The target was the DNA-binding domain protein of a bacterial 6-O-methylguanine DNA methyltransferase.

Target sequence: MKLDLETFRQDVYSVVAAVPRGKLITYGQIAMLVGRPQNARLAGHVLHQAPYSQHLPCHRVVNSSGRCAPHWAEQRLLLEAEGVTFKPNGCADMRKHQWRFMEIGTEDMVHKP

The binder was a 119-residue nanobody, starting from: QVQLQESGGGLVQPGGSLRLSCAASGFTFSSYDMYWVRQAPEKGLEWVSTIEADGSNTYYKDSVKGRFTVSRDNAKNTLYLQMNSLKPEDAAQYYCARFGQQYPQKLYRGQGTQVTVSS

Predicted structure:
Amino acid sequence: MKLDLETFRQDVYSVVAAVPRGKLITYGQIAMLVGRPQNARLAGHVLHQAPYSQHLPCHRVVNSSGRCAPHWAEQRLLLEAEGVTFKPNGCADMRKHQWRFMEIGTEDMVHKP
Amino acid sequence: QVQLQESGGGLVQPGGSLRLSCAASGFTFSSYDMYWVRQAPEKGLEWVSTIEADGSNTYYKDSVKGRFTVSRDNAKNTLYLQMNSLKPEDAAQYYCARFGQQYPQKLYRGQGTQVTVSS
């Protein structure tokens, strides 16, 4: 059980801070990378509720379809400024821009024991 | 309070030049990447250019690359956009902008300055 929220928060921030300019990460990817693959919603909550997340490139975080946050119209502008392209349906082109962090292999670790 | 005031817009013919300025106050200007964005009538905001806080790197929308030059003077808290070879498609209200540091980062911009390109 022992979800230490402060450790989770710091790990989420570390992952997001590492996302390069022009690359995108999903909430599910963050959750997997911090070892909590079932906590994608909590990762999103931590990012939304941490107004003192200094200098984090939170604009580089999108949902699994590449959709930007619904109350943050500026997010698309920030991403376009980094060279991210968008599909006609308004989602970012995840095939082109999703960050693949090679140290963890090719995959989404979508399950855990 | 973040305050940004753009100036230098006007009417030019295609191929002409304008230099926009933006006076910044109410924040430590040298600590922030700065942006030029523009808005044509009935369109959304469009990114034009970025300059990093220390001025070390600049970035441009492809359609303006080679024609526009962004620069900053951190001692004077001023951002500039030199626009050369202006085209009708460049006509817009131009805003100097900074983003907030807290999620969700909001755009801070001034009132803008109008650039009109017509023959």

Numbering ran sequentially along each chain, not by an antibody scheme. The site included a target helix bearing E74, L78, E80 and A81, along with R21, H48, H55, C58 and the loop residues H71 and W72. The nanobody's CDR3 supplied most of the starting contacts, supported by Y35 in CDR1, Y59 in CDR2 and framework W47. All structures and binding effects were computed, and none was measured.

## Variant 1

F99->K/Q102->V changed two CDR3 residues: F99 lay against target E74 and L78, and Q102 grazed target Y52. The variant ranked far worse than the start and had no reliable pose. Placing a charge beside L78 may have been costly, though the two edits were not separated.

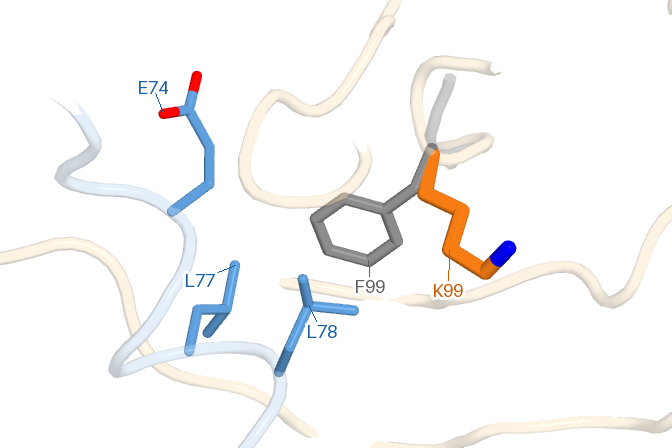
F99->K laid onto the earlier pose, with the old side chain gray, the new one orange, and target E74, L77 and L78 blue. In every panel, a dashed line is a polar contact in that particular model; the text follows the consensus of the predictions, so the two can differ.

## Variant 2

T50->H/Q101->E/Q102->K altered three residues that only brushed target A81, H55 and Y52, respectively. Predicted affinity was higher than for the start, and all three edits were carried forward. H50 in CDR2 now rested on A81 and K102 on Y52, while E101 stayed marginal. Binder W47 gained a backbone hydrogen bond to target E80 and Q105 reached target L78, although Y59 left target R21. The longer side chains at 50 and 102 probably closed gaps.

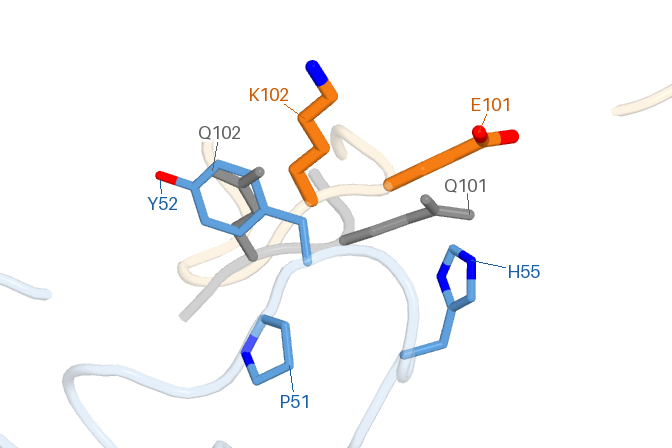
Q102->K and Q101->E beside target P51, Y52 and H55.

## Variant 3

H50->T/G55->L/K102->G replaced the side chains lying on target A81 and Y52, plus binder G55, which had no lasting contact. It ranked worse than the best design so far and could not be placed with confidence. This fitted a useful role for the contacts at 50 and 102, without excluding harm from the leucine.

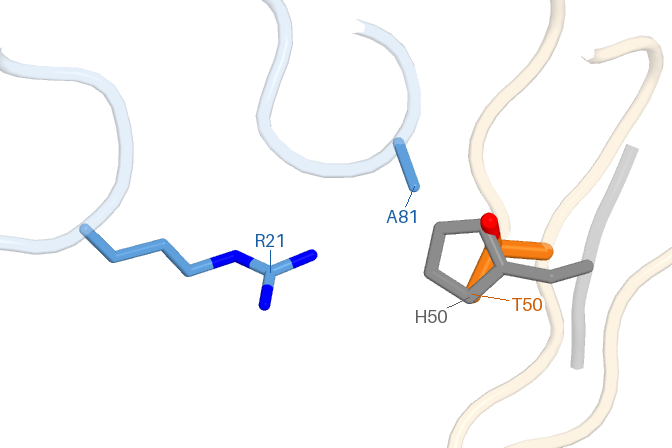
H50->T near target R21 and A81.

## Variant 4

Before E101->S/P104->W/Q105->A, E101 skimmed target H55 and P104 sat on target W72. Q105 touched target L78 and hydrogen-bonded through its backbone to W72. The variant was a far poorer predicted binder, with no dependable pose. Exchanging a rigid proline for a bulky ring while shortening its neighbour may have disturbed the loop against W72.

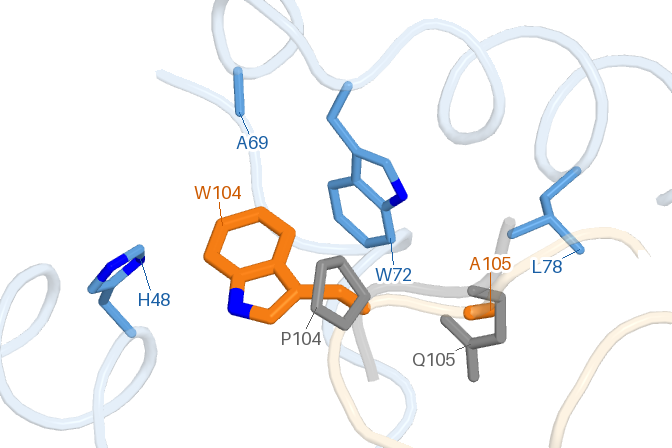
Q105->A and P104->W with target H48, A69, W72 and L78.

## Variant 5

E101->L/K102->Q/L107->P fell entirely within CDR3. E101 hardly reached target H55, K102 lay on target Y52, and L107 met target E74 through packing and a backbone hydrogen bond. This variant was predicted to bind far more tightly and became the best design so far.

The pose shifted. L101 settled against target H55, L56, P57 and H59, and its backbone paired with that of C58 and H59. Q102 hydrogen-bonded to the target backbone at L47, H48 and A50 and lay against A50, Y52 and C58, while P107 stayed on E74. Binder H50 and Y59 engaged target R21, and Y35 reached L78. The W47 hydrogen bond was lost, as were the contacts of Y103 with target C58 and P104 with W72.

Glutamine at 102 had made little contact in the starting design, so its new role probably depended on how the loop was seated. A nonpolar residue at 101 and a stiffening proline could both have contributed.

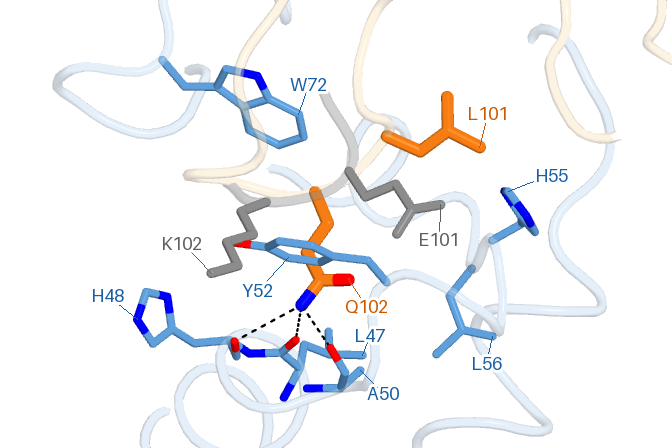
K102->Q and E101->L, with the old binder laid onto the new pose, among target L47, H48, A50, Y52, H55 and L56.

## Variant 6

In S31->L/F99->V/L101->M, the outgoing S31 grazed target H55, F99 covered target E74, L77 and L78, and L101 lay along the target's H55 to H59 stretch. Predicted affinity was far lower, and no convincing pose emerged. Valine was perhaps too short to cover the helix as the ring had, though the other edits could have shared the cost.

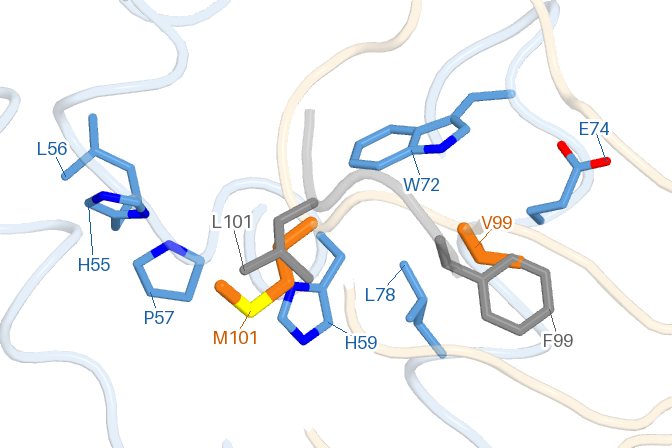
L101->M and F99->V near target H55, P57, H59, E74 and L78.

## Variant 7

Q102->G/Y103->R replaced the amide bonded to the target backbone at L47, H48 and A50, and the ring resting on target H71 and W72. The design ranked far worse and lacked a trustworthy pose. Glycine had no side chain to make those bonds, and arginine was probably a poor substitute for aromatic packing.

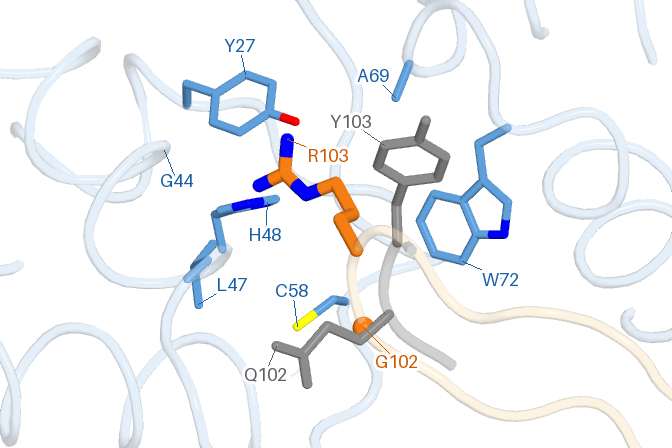
Q102->G and Y103->R laid onto the earlier pose, with target L47, H48, C58 and W72.

## Variant 8

H50->D/Y103->M changed the histidine that hydrogen-bonded to target R21 and touched A81, and the tyrosine on target H71 and W72. The variant was predicted to bind more weakly. D50 formed a salt bridge with R21 but gave up A81, while M103 kept both of the tyrosine's partners. Binder P104 gained target Y52, and L101 lost its packing on target H59. The charge pair apparently did not make up for the changes in packing.

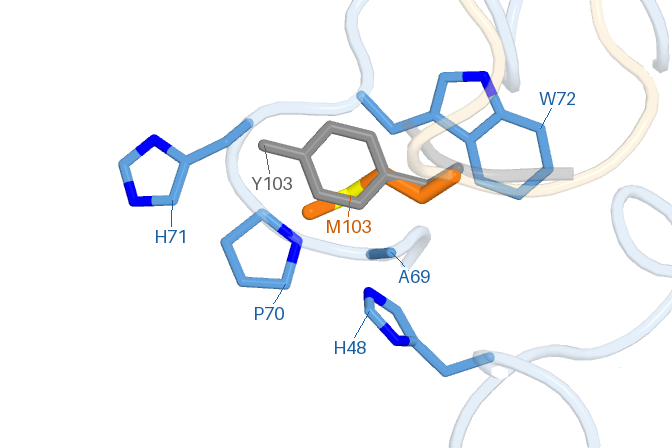
Y103->M beside target H48, A69, P70, H71 and W72.

## Variant 9

Y32->G/Y35->P/G100->Q exchanged two CDR1 tyrosines, lying on target H55 and L78 respectively, and a glycine just within reach of target W72 and L78. It ranked far worse, and its placement was uncertain. Lost ring contacts, a strand distorted by proline and crowding at 100 were all plausible causes.

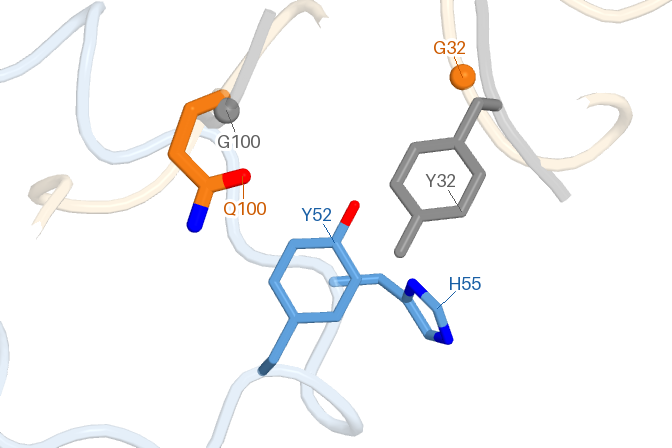
G100->Q and Y32->G with target Y52 and H55.

## Variant 10

L101->E/Y103->N/P107->L involved the leucine whose backbone paired with target C58 and H59, the tyrosine on H71 and W72, and the proline on E74. The result was a far poorer predicted binder.

In a shifted pose, E101 only grazed target Y52, and N103 moved to Y52 and the backbone of A50. Earlier contacts returned, including backbone hydrogen bonds from binder W47, Q105 and L107. However, the backbone pairing at 101 disappeared, along with the H50 and Y59 contacts to target R21 and that of Y35 to L78. Restoring E101 and L107 may have drawn the binder back toward its previous seating.

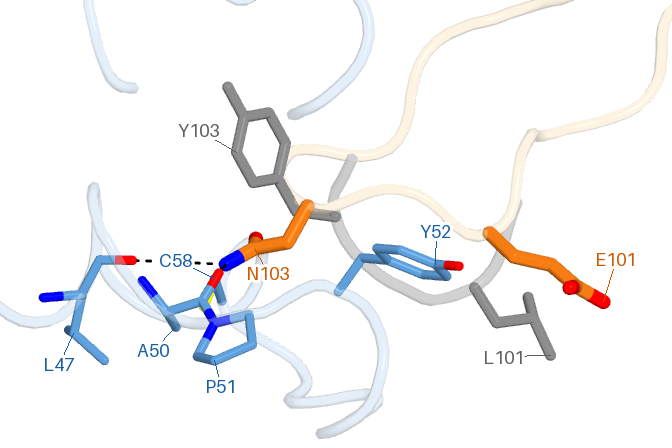
Y103->N and L101->E, with the old binder laid onto the new pose, near target L47, A50, P51, Y52 and C58.

## Variant 11

L101->K/Q102->D/Y103->E put charges at three consecutive positions, which had met the target around H59, A50 and W72, respectively. Predicted affinity fell far below that of the best design so far, and no pose was well defined. These positions had relied on packing and neutral hydrogen bonds, so burying charges there was probably expensive.

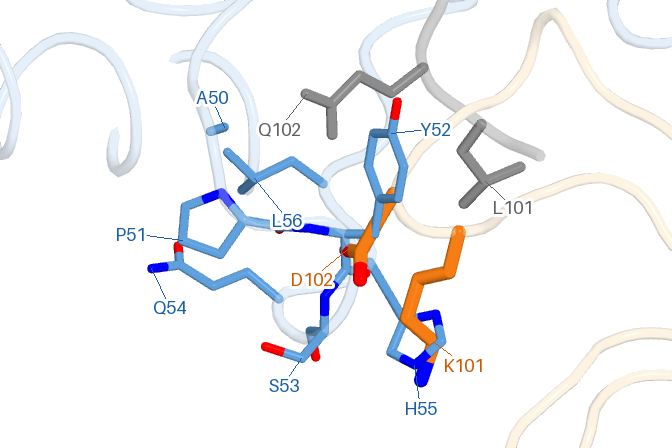
Q102->D and L101->K laid onto the earlier pose, beside target A50, Y52, H55 and L56.

## Variant 12

Y59->N/Q102->R/Q105->F replaced the tyrosine on target R21, the glutamine bonded to the target backbone around A50, and Q105, which now lay on target Y52 and made a backbone hydrogen bond to it. The variant ranked far worse, with no credible pose. Arginine may have been too long for the glutamine's space, but its effect was not isolated.

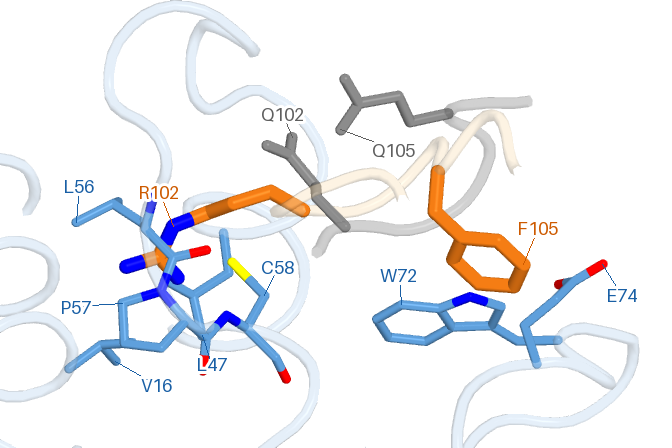
Q102->R and Q105->F laid onto the earlier pose, with target L47, L56, P57, C58 and W72.

## Variant 13

Y32->F/F99->M/Q102->N changed Y32 on target H55, F99 on the target helix, and Q102 at the target backbone of L47, H48 and A50. It was predicted to bind far more weakly.

F32 had no persistent contact, whereas M99 still touched E74, L77 and L78. The shorter N102 bonded to the backbone of A50 and P51 instead. Nearby, binder Y103 traded target H71 for A69 and P70, L101 traded P57 for L78, and Q105 lost its hydrogen bond to Y52. Exact reach and shape seemed to matter even when the chemistry stayed similar.

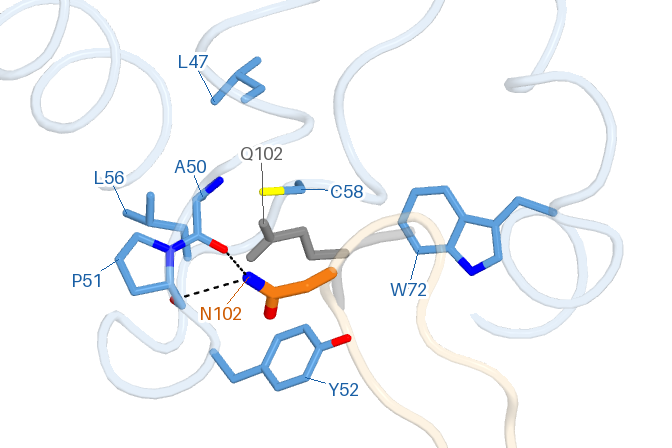
Q102->N among target L47, A50, P51, Y52 and C58.

## Variant 14

Y59->R/F99->R/Y103->M exchanged three aromatic residues, which had rested on target R21, the L77 and L78 patch, and the H71 and W72 loop. Predicted affinity was far lower, and the pose was unresolved. One arginine may have repelled R21, while the other would have faced nonpolar leucines.

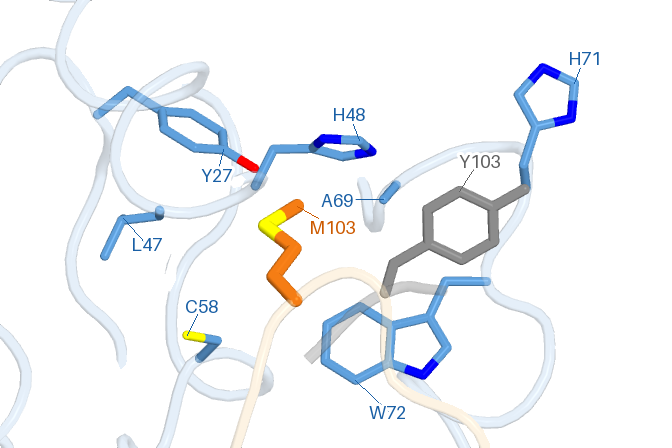
Y103->M with target H48, C58, A69, H71 and W72.

## Variant 15

Before Y59->I/L101->R/Q105->I, Y59 touched target R21, L101 ran along the target's H55 to H59 stretch, and Q105 met target Y52. This was a far poorer predicted binder that could not be positioned reliably. As in variants 10 and 11, a charge at 101 was a possible cause.

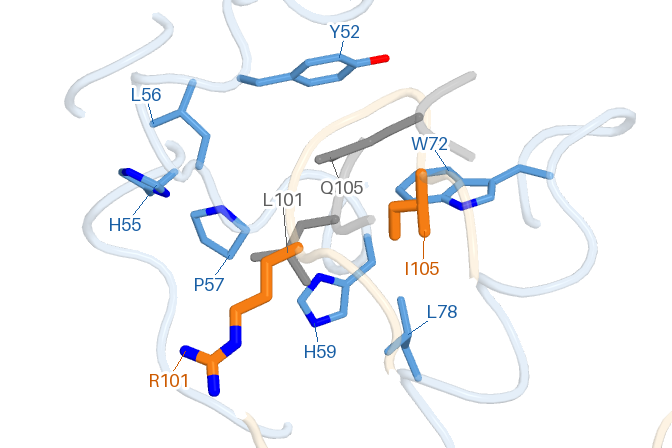
L101->R and Q105->I near target Y52, H55, P57, H59 and W72.

## Variant 16

Y59->S/G100->Y/L101->R again changed the residues on target R21 and the H55 to H59 stretch, along with the glycine that skimmed target W72 and L78. It ranked far worse and gave no clear pose. It shared arginine at 101 and the loss of Y59 with variant 15, so either might have been responsible, as might the bulk at 100.

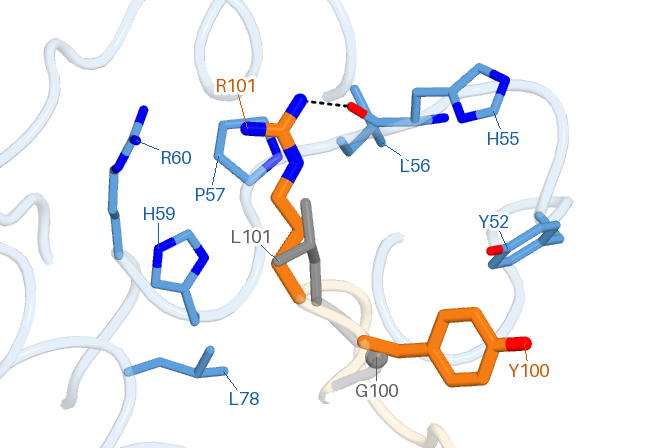
L101->R and G100->Y beside target Y52, H55, H59, R60 and L78.

## Variant 17

L101->Y/P107->T replaced the leucine lying on target H55, L56, P57 and H59, and the proline against target E74. Predicted affinity was higher, and both edits were kept in the new best design so far.

Y101 retained the backbone pairing with C58 and H59, and its ring lay against H59 and L78. T107 stayed on E74 and added a hydrogen bond to it, while Q102 lost its bond to target H48. The gain could have come from the ring bridging two parts of the site, from the small polar partner for E74, or from both.

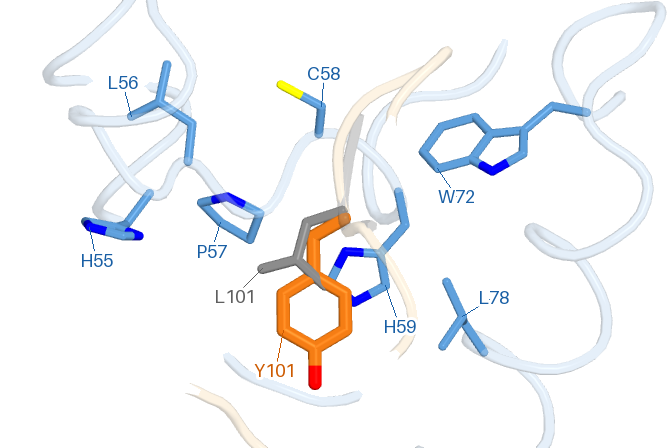
L101->Y among target H55, P57, C58, H59, W72 and L78.

## Variant 18

H50->Y/Q105->Y/T107->Y introduced tyrosines where H50 had met target R21 and A81, Q105 had lain on Y52, and T107 had bonded to E74. The variant ranked worse. Y50 preserved the histidine's contacts, Y105 moved to target W72, and Y107 touched E74 without the hydrogen bond. Binder Y103 lost target H71 and W72, and Q102 left C58 while gaining bonds to the backbone of P51 and H55. Y105 may have displaced Y103, and the lost bond to E74 may have added to the cost.

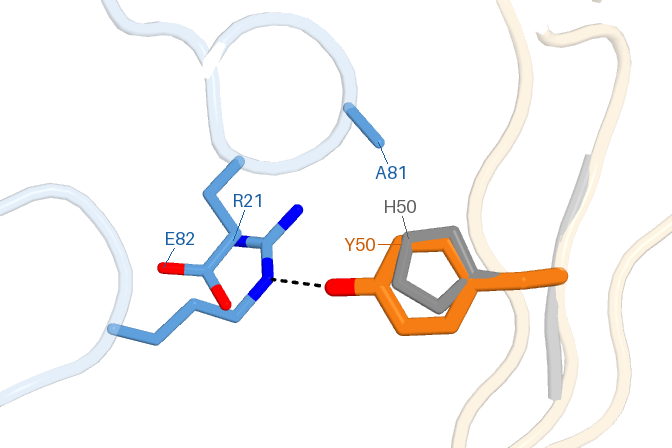
H50->Y with target R21, A81 and E82.

## Variant 19

Y35->W/G100->F/Y103->I changed the tyrosine on target L78, the glycine at the edge of W72 and L78, and the tyrosine on H71 and W72. It was predicted to bind far more weakly. W35 spread across target L77, L78 and A81, while binder H50 lost A81. F100 and I103 both lay on target Y52. The added packing apparently could not compensate for position 103 leaving H71 and W72, or for possible strain from replacing the glycine.

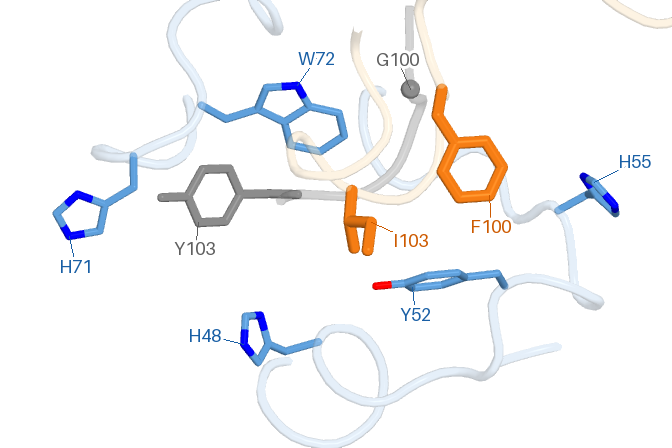
Y103->I and G100->F near target H48, Y52, H55, H71 and W72.

## The overall best design

Variant 17 was the overall best and ranked far better than the start, from which it differed by T50->H/Q101->Y/L107->T. Its interface was predicted with confidence.

Final sequence: QVQLQESGGGLVQPGGSLRLSCAASGFTFSSYDMYWVRQAPEKGLEWVSHIEADGSNTYYKDSVKGRFTVSRDNAKNTLYLQMNSLKPEDAAQYYCARFGYQYPQKTYRGQGTQVTVSS

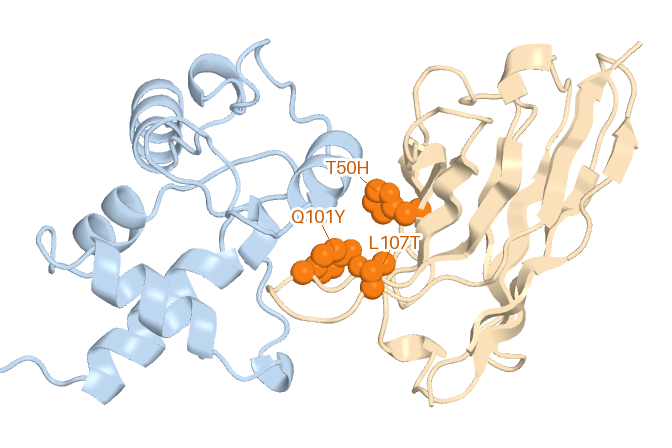
The whole final complex, with the target pale blue, the binder pale orange and the side chains that differ from the start as orange spheres.

Because every variant combined edits, preferences at single positions remained inferences. The predictions favored an interface carried by CDR3, with phenylalanine at 99 covering target E74, L77 and L78. Position 101 was best served by an uncharged tyrosine or leucine, with its backbone paired to target C58 and H59. Glutamine at 102 had the reach to bond to the target backbone at A50, and tyrosine at 103 lay on H71 and W72. Q105 met target Y52, and a small hydrogen-bonding threonine at 107 suited E74. Around this core, binder Y35, L45 and W47 covered the helix's nonpolar face, H50 spanned target R21 and A81, and Y59 rested on R21.

The predictions disfavored variants that put charges at 99 or 101 to 103 once the loop was seated, shortened Q102, enlarged G100, or removed the rings at 59, 99 or 103. A new salt bridge or extra bulk was not enough when other contacts slipped. What they favored was a largely neutral, aromatic loop fitted closely enough to hydrogen-bond to the target's backbone.